# Designing a nanobody against an Entotheonella PqqD family protein

The target is a PqqD family protein from Entotheonella, possibly just one domain of it: MQTSLPRQVIPKTDVLFQPLNGESILLNLYTEQYYSLDDVGTRMWELFKAHGHVDTVIQHLLAVYNVEEGHLRRDLAVLIDHLVAAKLVTTEV

The starting nanobody, numbered sequentially rather than by an antibody scheme, is: QVQLQESGGGLVQAGGSLRLSCAASGSPISRYAVGWYRQAPGKQRELVAAILRRNGTYYANSVKGRFTISRDNAANTVYLQMNSLKPEDTAVYYCNVFGSIGLPSGDDYWGQGTQVTVSS

Computed backbone of the complex, before any changes:
């Protein structure tokens, strides 16, 4: 649709991540705000930690989830925008 | 919008126990990840325990083994069982829902909390 995906998503080092039974809690140490991620969001976070490149993350997600790529890209774009707004990641185009 | 009300605090001797309740209204508590937080005078509010939507639980290191968080969906309530209480557990305790990444949070307000005072 409208929001294009960045080339890279880089989790900030001042974010604490606690996986909990497939879901997770994130703490932004700078803002002192807590967030939760569901199982899909947790997997996306882990993949951004491991790879950073959005195309690589998409390929990993398509290999695991039975989802149409266009749908995945839209969901990923929404998640990335919210992670940036929460100051949990930075992006590179 | 979910509304949360804390109760169950009080004065207790060190080594004692209390059970805090976080009663929800306006929405089923099962839809939310819920945390118990505490704030002592002059300190920042800290997360002490959480229960996520699929019942994953988190405990701060300072309370592990002493505190237990649980949820009763029929009562629409989240509990914090606090055992082996210490004077350093003295604080106002609050419950709140976590912000959900991907959607604007509904209501991110803090209630009055419930005072827990542990005497030595």
């Amino acid at each position: 649709m409208q929001t294009s995906l960045p080339r890279q998503v880089i989790p900030k080092t001042d974010v604490l991540f606690q996986p909990l039974n497939g879901e997770s809690i994130l703490l932004n140490l700078y803002t002192e705000q807590y967030y939760s991620l569901d199982d899909v969001g947790t997997r996306m976070w882990e993949l951004f930690k491991a790879h950073g490149h959005v195309d690589t993350v998409i390929q990993h997600l398509l290999a695991v989830y039975n989802v149409e790529e266009g749908h995945l890209r839209r969901d990923l774009a929404v998640l990335i925008d919210h992670l940036v707004a929460a100051k949990l990641v930075t992006t590179e185009v | 919008q979910v509304q949360l009300q804390e109760s169950g605090g009080g004065l207790v001797q060190a080594g004692g126990s209390l059970r805090l309740s976080c009663a929800a209204s306006g929405s089923p508590i099962s839809r939310y990840a819920v945390g118990w937080y505490r704030q002592a005078p002059g300190k920042q509010r800290e997360l002490v325990a959480a229960i996520l939507r699929r019942n994953g639980t988190y405990y701060a290191n300072s309370v592990k083994g002493r505190f237990t968080i649980s949820r009763d969906n029929a009562a629409n309530t989240v509990y914090l069982q606090m055992n082996s209480l210490k004077p350093e557990d003295t604080a106002v305790y609050y419950c709140n829902v976590f912000g959900s990444i991907g959607l604007p949070s509904g209501d991110d307000y803090w209630g009055q909390g419930t005072q827990v005072t542990v005497s030595s």

Every structure and every change in binding described here is a computed prediction, not a measurement.

## 1. Y58N

What happens when Y58N replaces an aromatic ring in the nanobody's CDR2 with a small amide? Predicted affinity is lower than for the starting design. Tyr58 rests against the target's Leu20 and Ile25, and asparagine probably covers these hydrophobic side chains poorly. The mutant cannot be placed reliably, so its contacts are unknown.

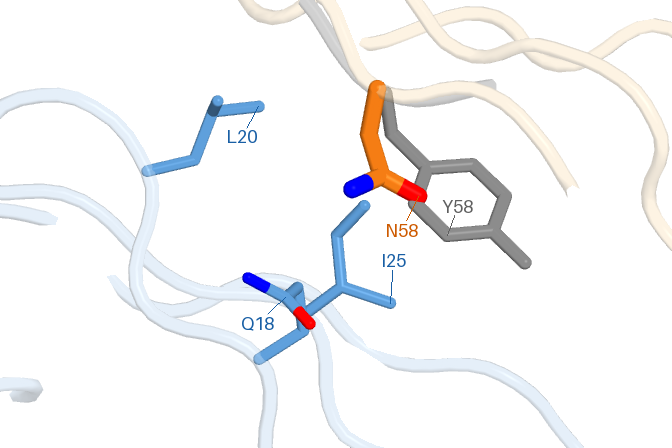
Y58N beside the target's Gln18, Leu20 and Ile25, with the old side chain gray, the new one orange and target residues blue. Here and below, any dashes link polar atoms that lie close in one sampled model; only those that persist from model to model count as bonds in the text.

## 2. G56Y

How does G56Y, which gives a CDR2 glycine a large ring, fare? The mutant has lower predicted affinity. Gly56 only grazes Asn21 in a target loop. Tyrosine may be too bulky here, though without a trustworthy bound structure that remains a guess.

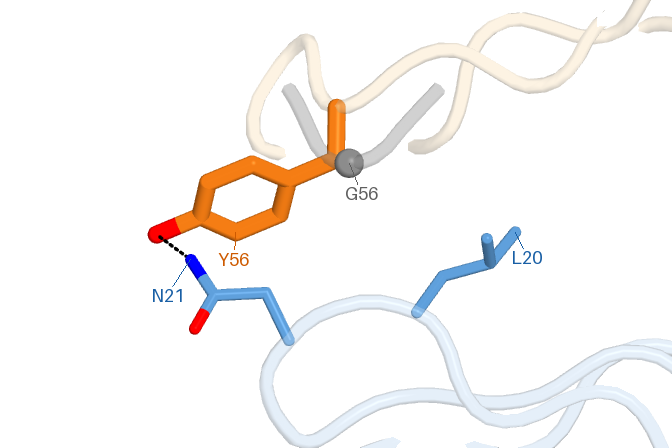
G56Y near the target's Leu20 and Asn21.

## 3. F98L

What does trading a CDR3 ring for an aliphatic side chain, F98L, do? Predicted affinity is about the same, and phenylalanine stays. Phe98 lies across the target's Ile25, Tyr34, Tyr35 and Ser36, while leucine reaches only the first two. Covering that hydrophobic pair may be what matters most.

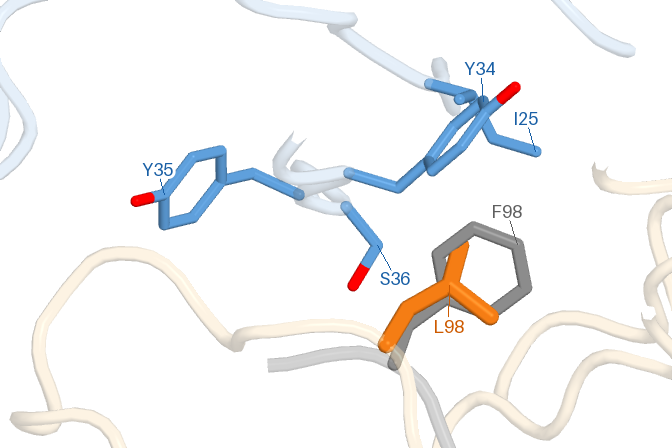
F98L with the target's Ile25, Tyr34, Tyr35 and Ser36.

## 4. L52I

Does the target distinguish between isomers, as in the CDR2 substitution L52I? It appears to, since predicted affinity is lower. Leu52 nestles among the target's Leu20, Glu23, Ser24 and Ile25. Isoleucine branches closer to the backbone and may fit less well, but the mutant's position on the target is uncertain.

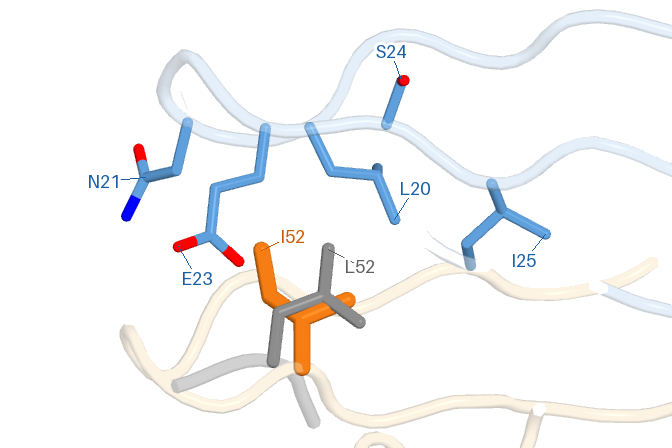
L52I among the target's Leu20, Asn21, Glu23, Ser24 and Ile25.

## 5. Y58F

What is the effect of Y58F, which removes only a hydroxyl? Predicted affinity hardly moves. Phe58 keeps tyrosine's contacts with the target's Leu20 and Ile25 and adds Gln18, suggesting that the ring does the work. The starting design remains the running best.

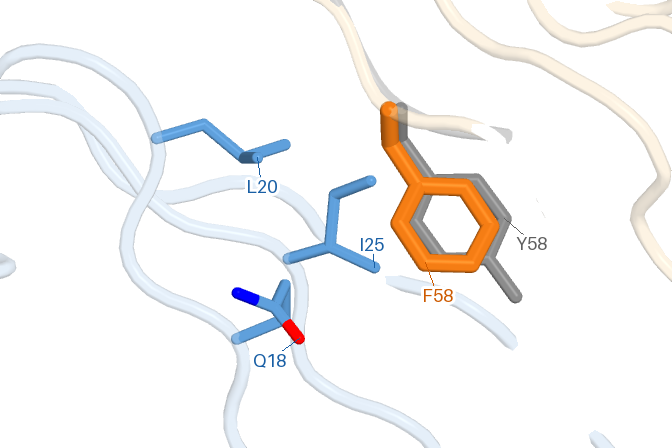
Y58F beside the target's Gln18, Leu20 and Ile25.

## 6. L103S

How does CDR3 respond to L103S, a small polar residue in place of a hydrophobic one? Predicted affinity is essentially unchanged, and the substitution is left behind. Leu103 merely brushes the target's His82, and serine makes no lasting contact. Nearby, the binder's Ile101 shifts from the target's Leu79 to His82, and its Gly102 loses a hydrogen bond to that histidine.

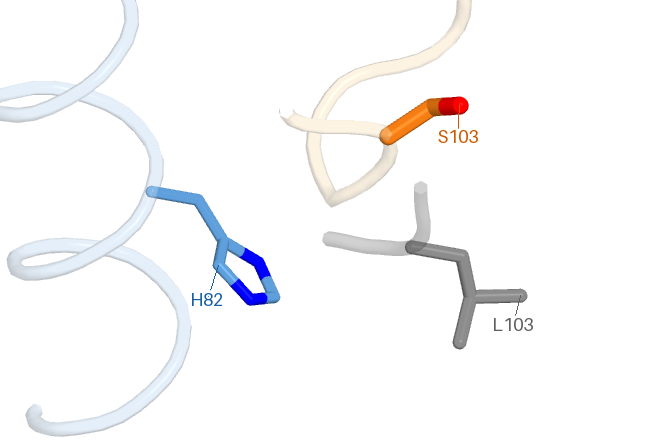
L103S near the target's His82.

## 7. G56S

What about G56S, a small hydroxyl side chain in CDR2? Predicted affinity is higher, making this the running best. Where glycine only skimmed the target's Asn21, Ser56 touches Leu20 and hydrogen-bonds to its backbone and to Glu23. Serine seems small enough to fit where tyrosine may not. Elsewhere, the binder's Gln44 loses its hydrogen bond to the target's Glu32, and the bond to His82 passes from binder Gly102 to Ile101.

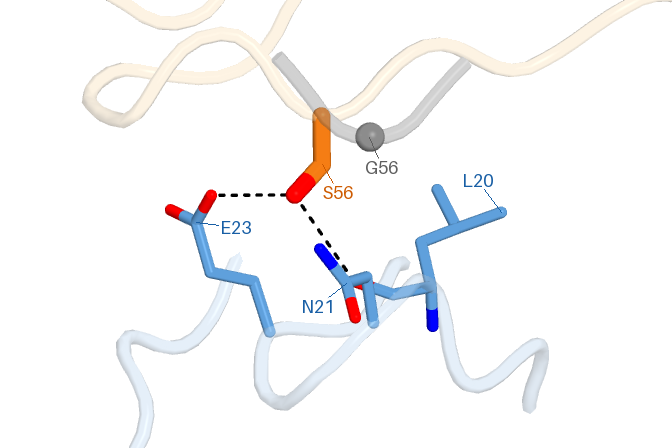
G56S with the target's Leu20, Asn21 and Glu23.

## 8. G99R and I101L

What follows when G99R and I101L enter CDR3 together? Predicted affinity is much higher, and both join the running best. Gly99 paired with the backbone of the target's Tyr34; Arg99 pairs with Ser36 and lies against Tyr35. Leu101 keeps isoleucine's contacts with the target's Tyr35 and His82, exchanges Leu37 and Leu83 for Ala86, and adds its own backbone bond to Ser36. CDR3 may thus grip the target strand more firmly, though this mutant cannot apportion the credit. In CDR2, Ser56 loses its hydrogen bonds while Arg54 gains a salt bridge to the target's Glu23.

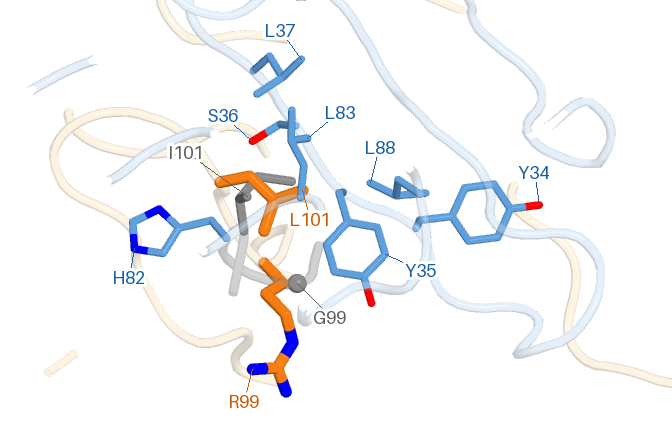
G99R and I101L with the target's Tyr34, Tyr35, Ser36, Leu37, His82, Leu83 and Leu88.

## 9. Y58F

How does Y58F behave in this new background? Predicted affinity again stays level. Both rings touch the target's Gln18 and Leu20, so the hydroxyl still looks dispensable. The running best keeps its tyrosine.

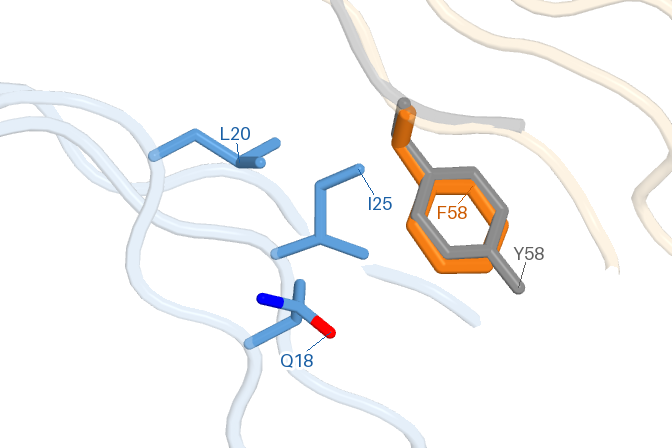
Y58F against the target's Gln18, Leu20 and Ile25.

## 10. Y58L

And if Y58L takes the ring away altogether? There is little change in predicted affinity, and Tyr58 is retained. Leucine touches the target's Gln18 but no longer Leu20. Given the earlier asparagine result, a sizeable hydrophobic side chain may matter more than aromaticity, although the backgrounds differ.

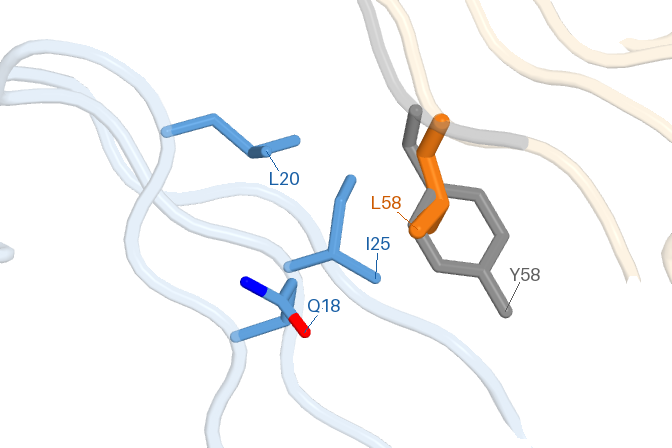
Y58L beside the target's Gln18, Leu20 and Ile25.

## 11. L52I and R99Y

What comes of combining L52I in CDR2 with R99Y in CDR3? Predicted affinity is lower than for the running best. Ile52 holds the target's Leu20 and Glu23 but loses Ile25. Tyr99 preserves arginine's contact with the target's Tyr35 and its backbone bond to Ser36, while the binder's Leu101 loses its bond to His82. L52I was unfavorable alone, but either substitution could contribute here.

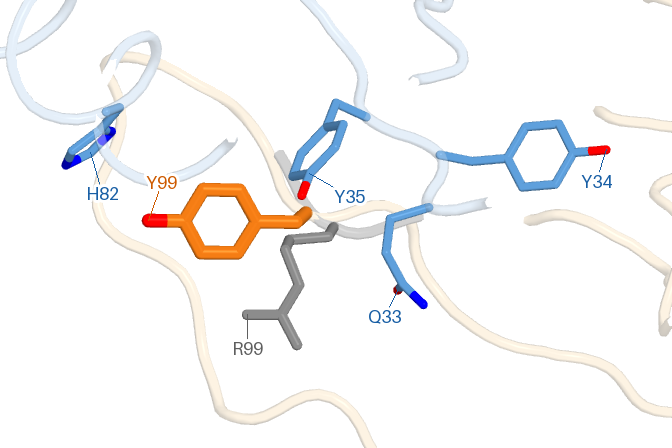
R99Y with the target's Gln33, Tyr34, Tyr35 and His82.

## 12. R99L

What does R99L, leucine for arginine, do by itself? Predicted affinity is far lower. Leu99 still touches the target's Tyr35 and pairs with Ser36, so its own contacts do not explain the drop. Elsewhere, binder Arg54 loses its bonds to the target's Asn21 backbone and Glu23 side chain, and Leu101 its bond to His82. Arginine's length or charge may help to position the binder on this acidic target.

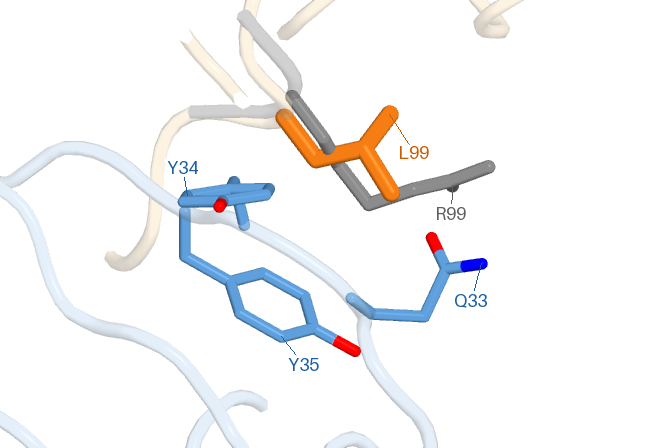
R99L with the target's Gln33, Tyr34 and Tyr35.

## 13. F98W

How does the interface take F98W, a larger ring in CDR3? This mutant's predicted affinity is much lower. Trp98 still covers the target's Ile25 and Tyr34, touching Tyr35 in place of Ser36. Binder Gln44 loses its bond to the target's Glu32 and Arg54 its salt bridge to Glu23, although Ser56 regains its hydrogen bonds. The extra bulk may shift the whole nanobody.

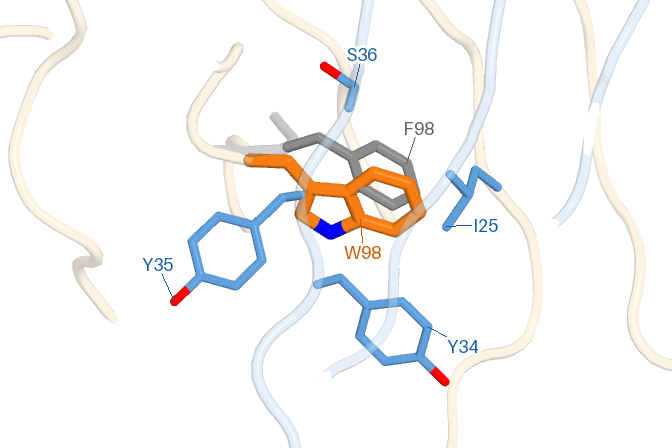
F98W with the target's Ile25, Tyr34, Tyr35 and Ser36.

## 14. L52M and S100Q

What happens with two longer side chains, L52M in CDR2 and S100Q in CDR3? Predicted affinity is higher, and the pair is carried forward. Met52 meets the same target residues as leucine: Leu20, Glu23 and Ile25. Ser100 grazed the target's Ser36, and Gln100 also brushes Asp38. Flexible methionine may fit more snugly, but neither substitution is tested alone, and the contacts offer no clear explanation.

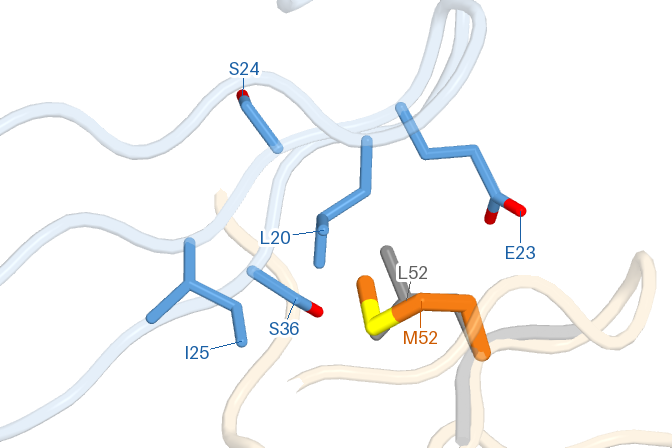
L52M among the target's Leu20, Glu23, Ser24, Ile25 and Ser36.

## 15. L103D

What does a negative charge in CDR3, from L103D, bring? It brings higher predicted affinity and a new running best. Leu103 had no stable contact, and Asp103 only lightly touches the target's His82, but the binder's Pro104 now settles against Val78 on the same target helix. Since serine made no difference earlier, aspartate's charge or its influence on loop shape may matter more than losing leucine.

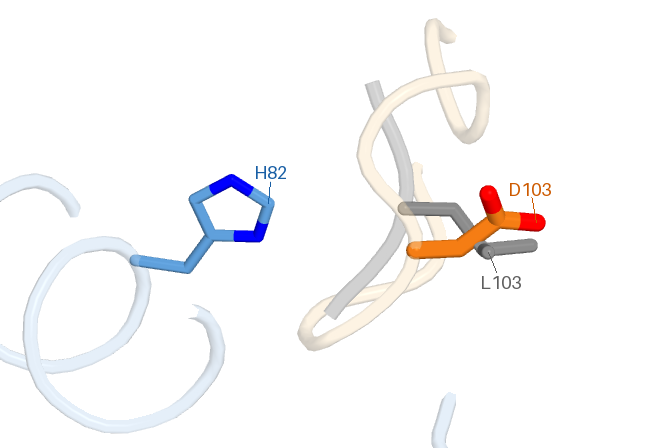
L103D near the target's His82.

## 16. L101P

How does L101P, which constrains the CDR3 backbone, fare? Predicted affinity is sharply lower. Proline keeps leucine's contacts with the target's Tyr35 and His82 and adds Leu37, Leu83 and Leu88. But it has no amide hydrogen to donate, and the backbone bond to the target's Ser36 disappears. Binder Gly102 and Pro104 also release the target's His82 and Val78. The added hydrophobic contact apparently cannot repay these losses.

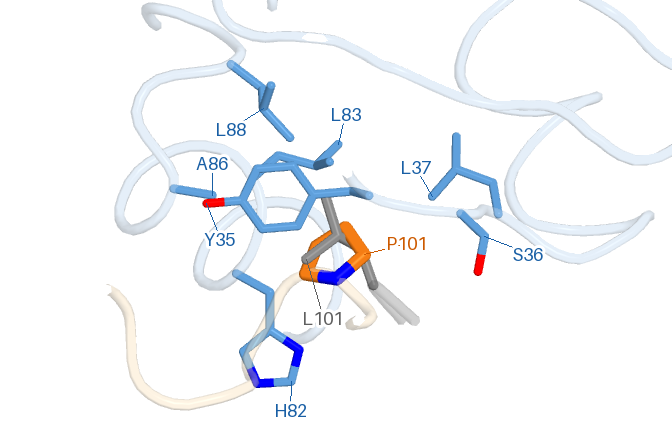
L101P with the target's Tyr35, Ser36, Leu37, His82, Leu83, Ala86 and Leu88.

## 17. F98Y

What difference does one added hydroxyl make in F98Y? A large one: predicted affinity is far lower. Both rings contact the target's Ile25, Tyr34, Tyr35 and Ser36, so the contacts leave the loss unexplained. Perhaps the hydroxyl is crowded or buried without a partner. A tight size limit would also fit the leucine and tryptophan results.

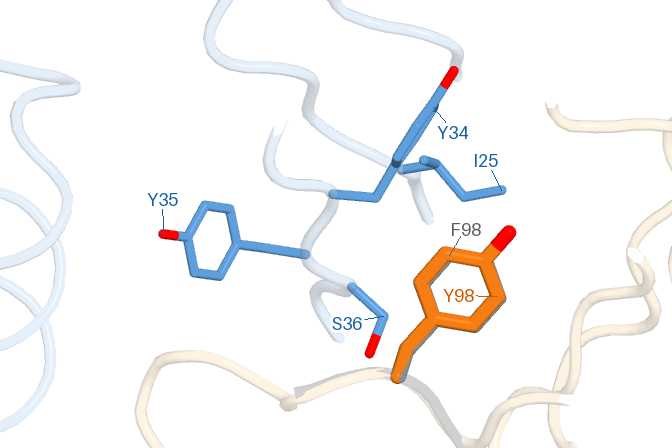
F98Y with the target's Ile25, Tyr34, Tyr35 and Ser36.

## 18. L101F and G102R

What results from enlarging two CDR3 neighbors with L101F and G102R? Predicted affinity is much lower, so neither is kept. Phe101 extends beyond the target's Tyr35 and His82 to Leu37, Leu79, Leu83, Ala86 and Leu88 and hydrogen-bonds to His82, but loses the backbone pairing with Ser36. Arg102 trades glycine's bond to His82 for a salt bridge with the target's Asp38, and binder Pro104 leaves Val78. Either substitution could be displacing the loop.

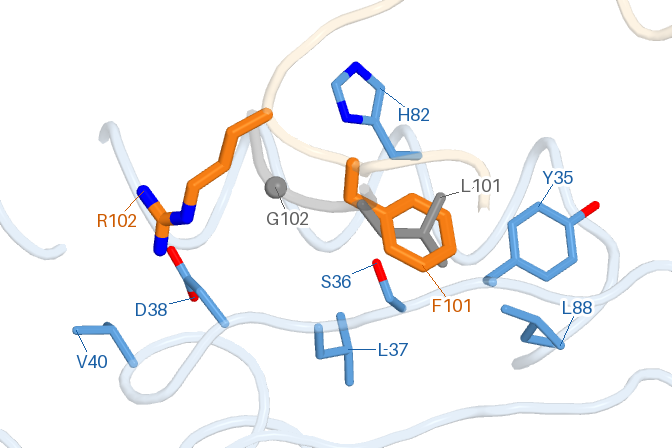
L101F and G102R with the target's Tyr35, Ser36, Leu37, Asp38, Val40, His82 and Leu88.

## The final design and what the target favors

The best design overall, from mutant 15, carries L52M, G56S, G99R, S100Q, I101L and L103D. Its modelled interface is confident, and its predicted affinity is far higher than the starting nanobody's.

Its sequence is: QVQLQESGGGLVQAGGSLRLSCAASGSPISRYAVGWYRQAPGKQRELVAAIMRRNSTYYANSVKGRFTISRDNAANTVYLQMNSLKPEDTAVYYCNVFRQLGDPSGDDYWGQGTQVTVSS

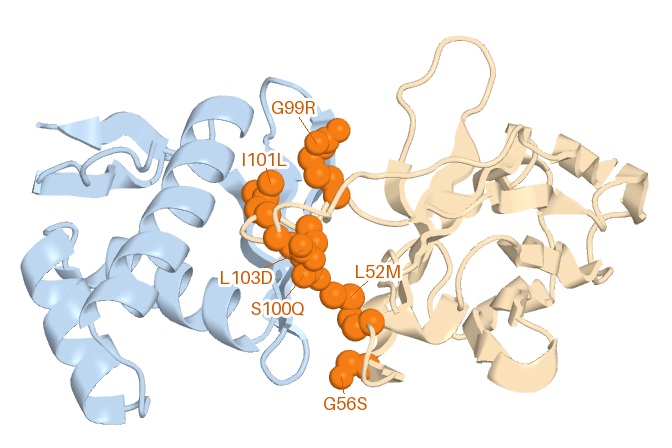
The final complex, with the target pale blue, the binder pale orange and side chains that differ from the start as orange spheres.

The predictions favor a CDR3 that pairs with the target's backbone at Ser36, through binder Arg99 and Leu101, then meets the helix at His82 and Val78 through Gly102 and Pro104. They prefer arginine to leucine at binder position 99, and aspartate to leucine at 103. Position 98 covers the target's Ile25 and Tyr34 and suits phenylalanine or leucine, while framework residues Tyr37 and Leu47 also touch Tyr34.

In CDR2, the predictions favor methionine or leucine at 52, a small serine at 56 and a sizeable hydrophobic residue at 58, all near the target's Leu20. Binder Arg53 and Arg54, never varied, form salt bridges with the target's Glu23, Asp38 and Asp39.

The predictions disfavor isoleucine at binder position 52, tyrosine at 56, asparagine at 58, tyrosine or tryptophan at 98, proline at 101, and Phe101 paired with Arg102. On this target, reaching more hydrophobic residues appears to be a poor trade for CDR3's backbone hydrogen bonds.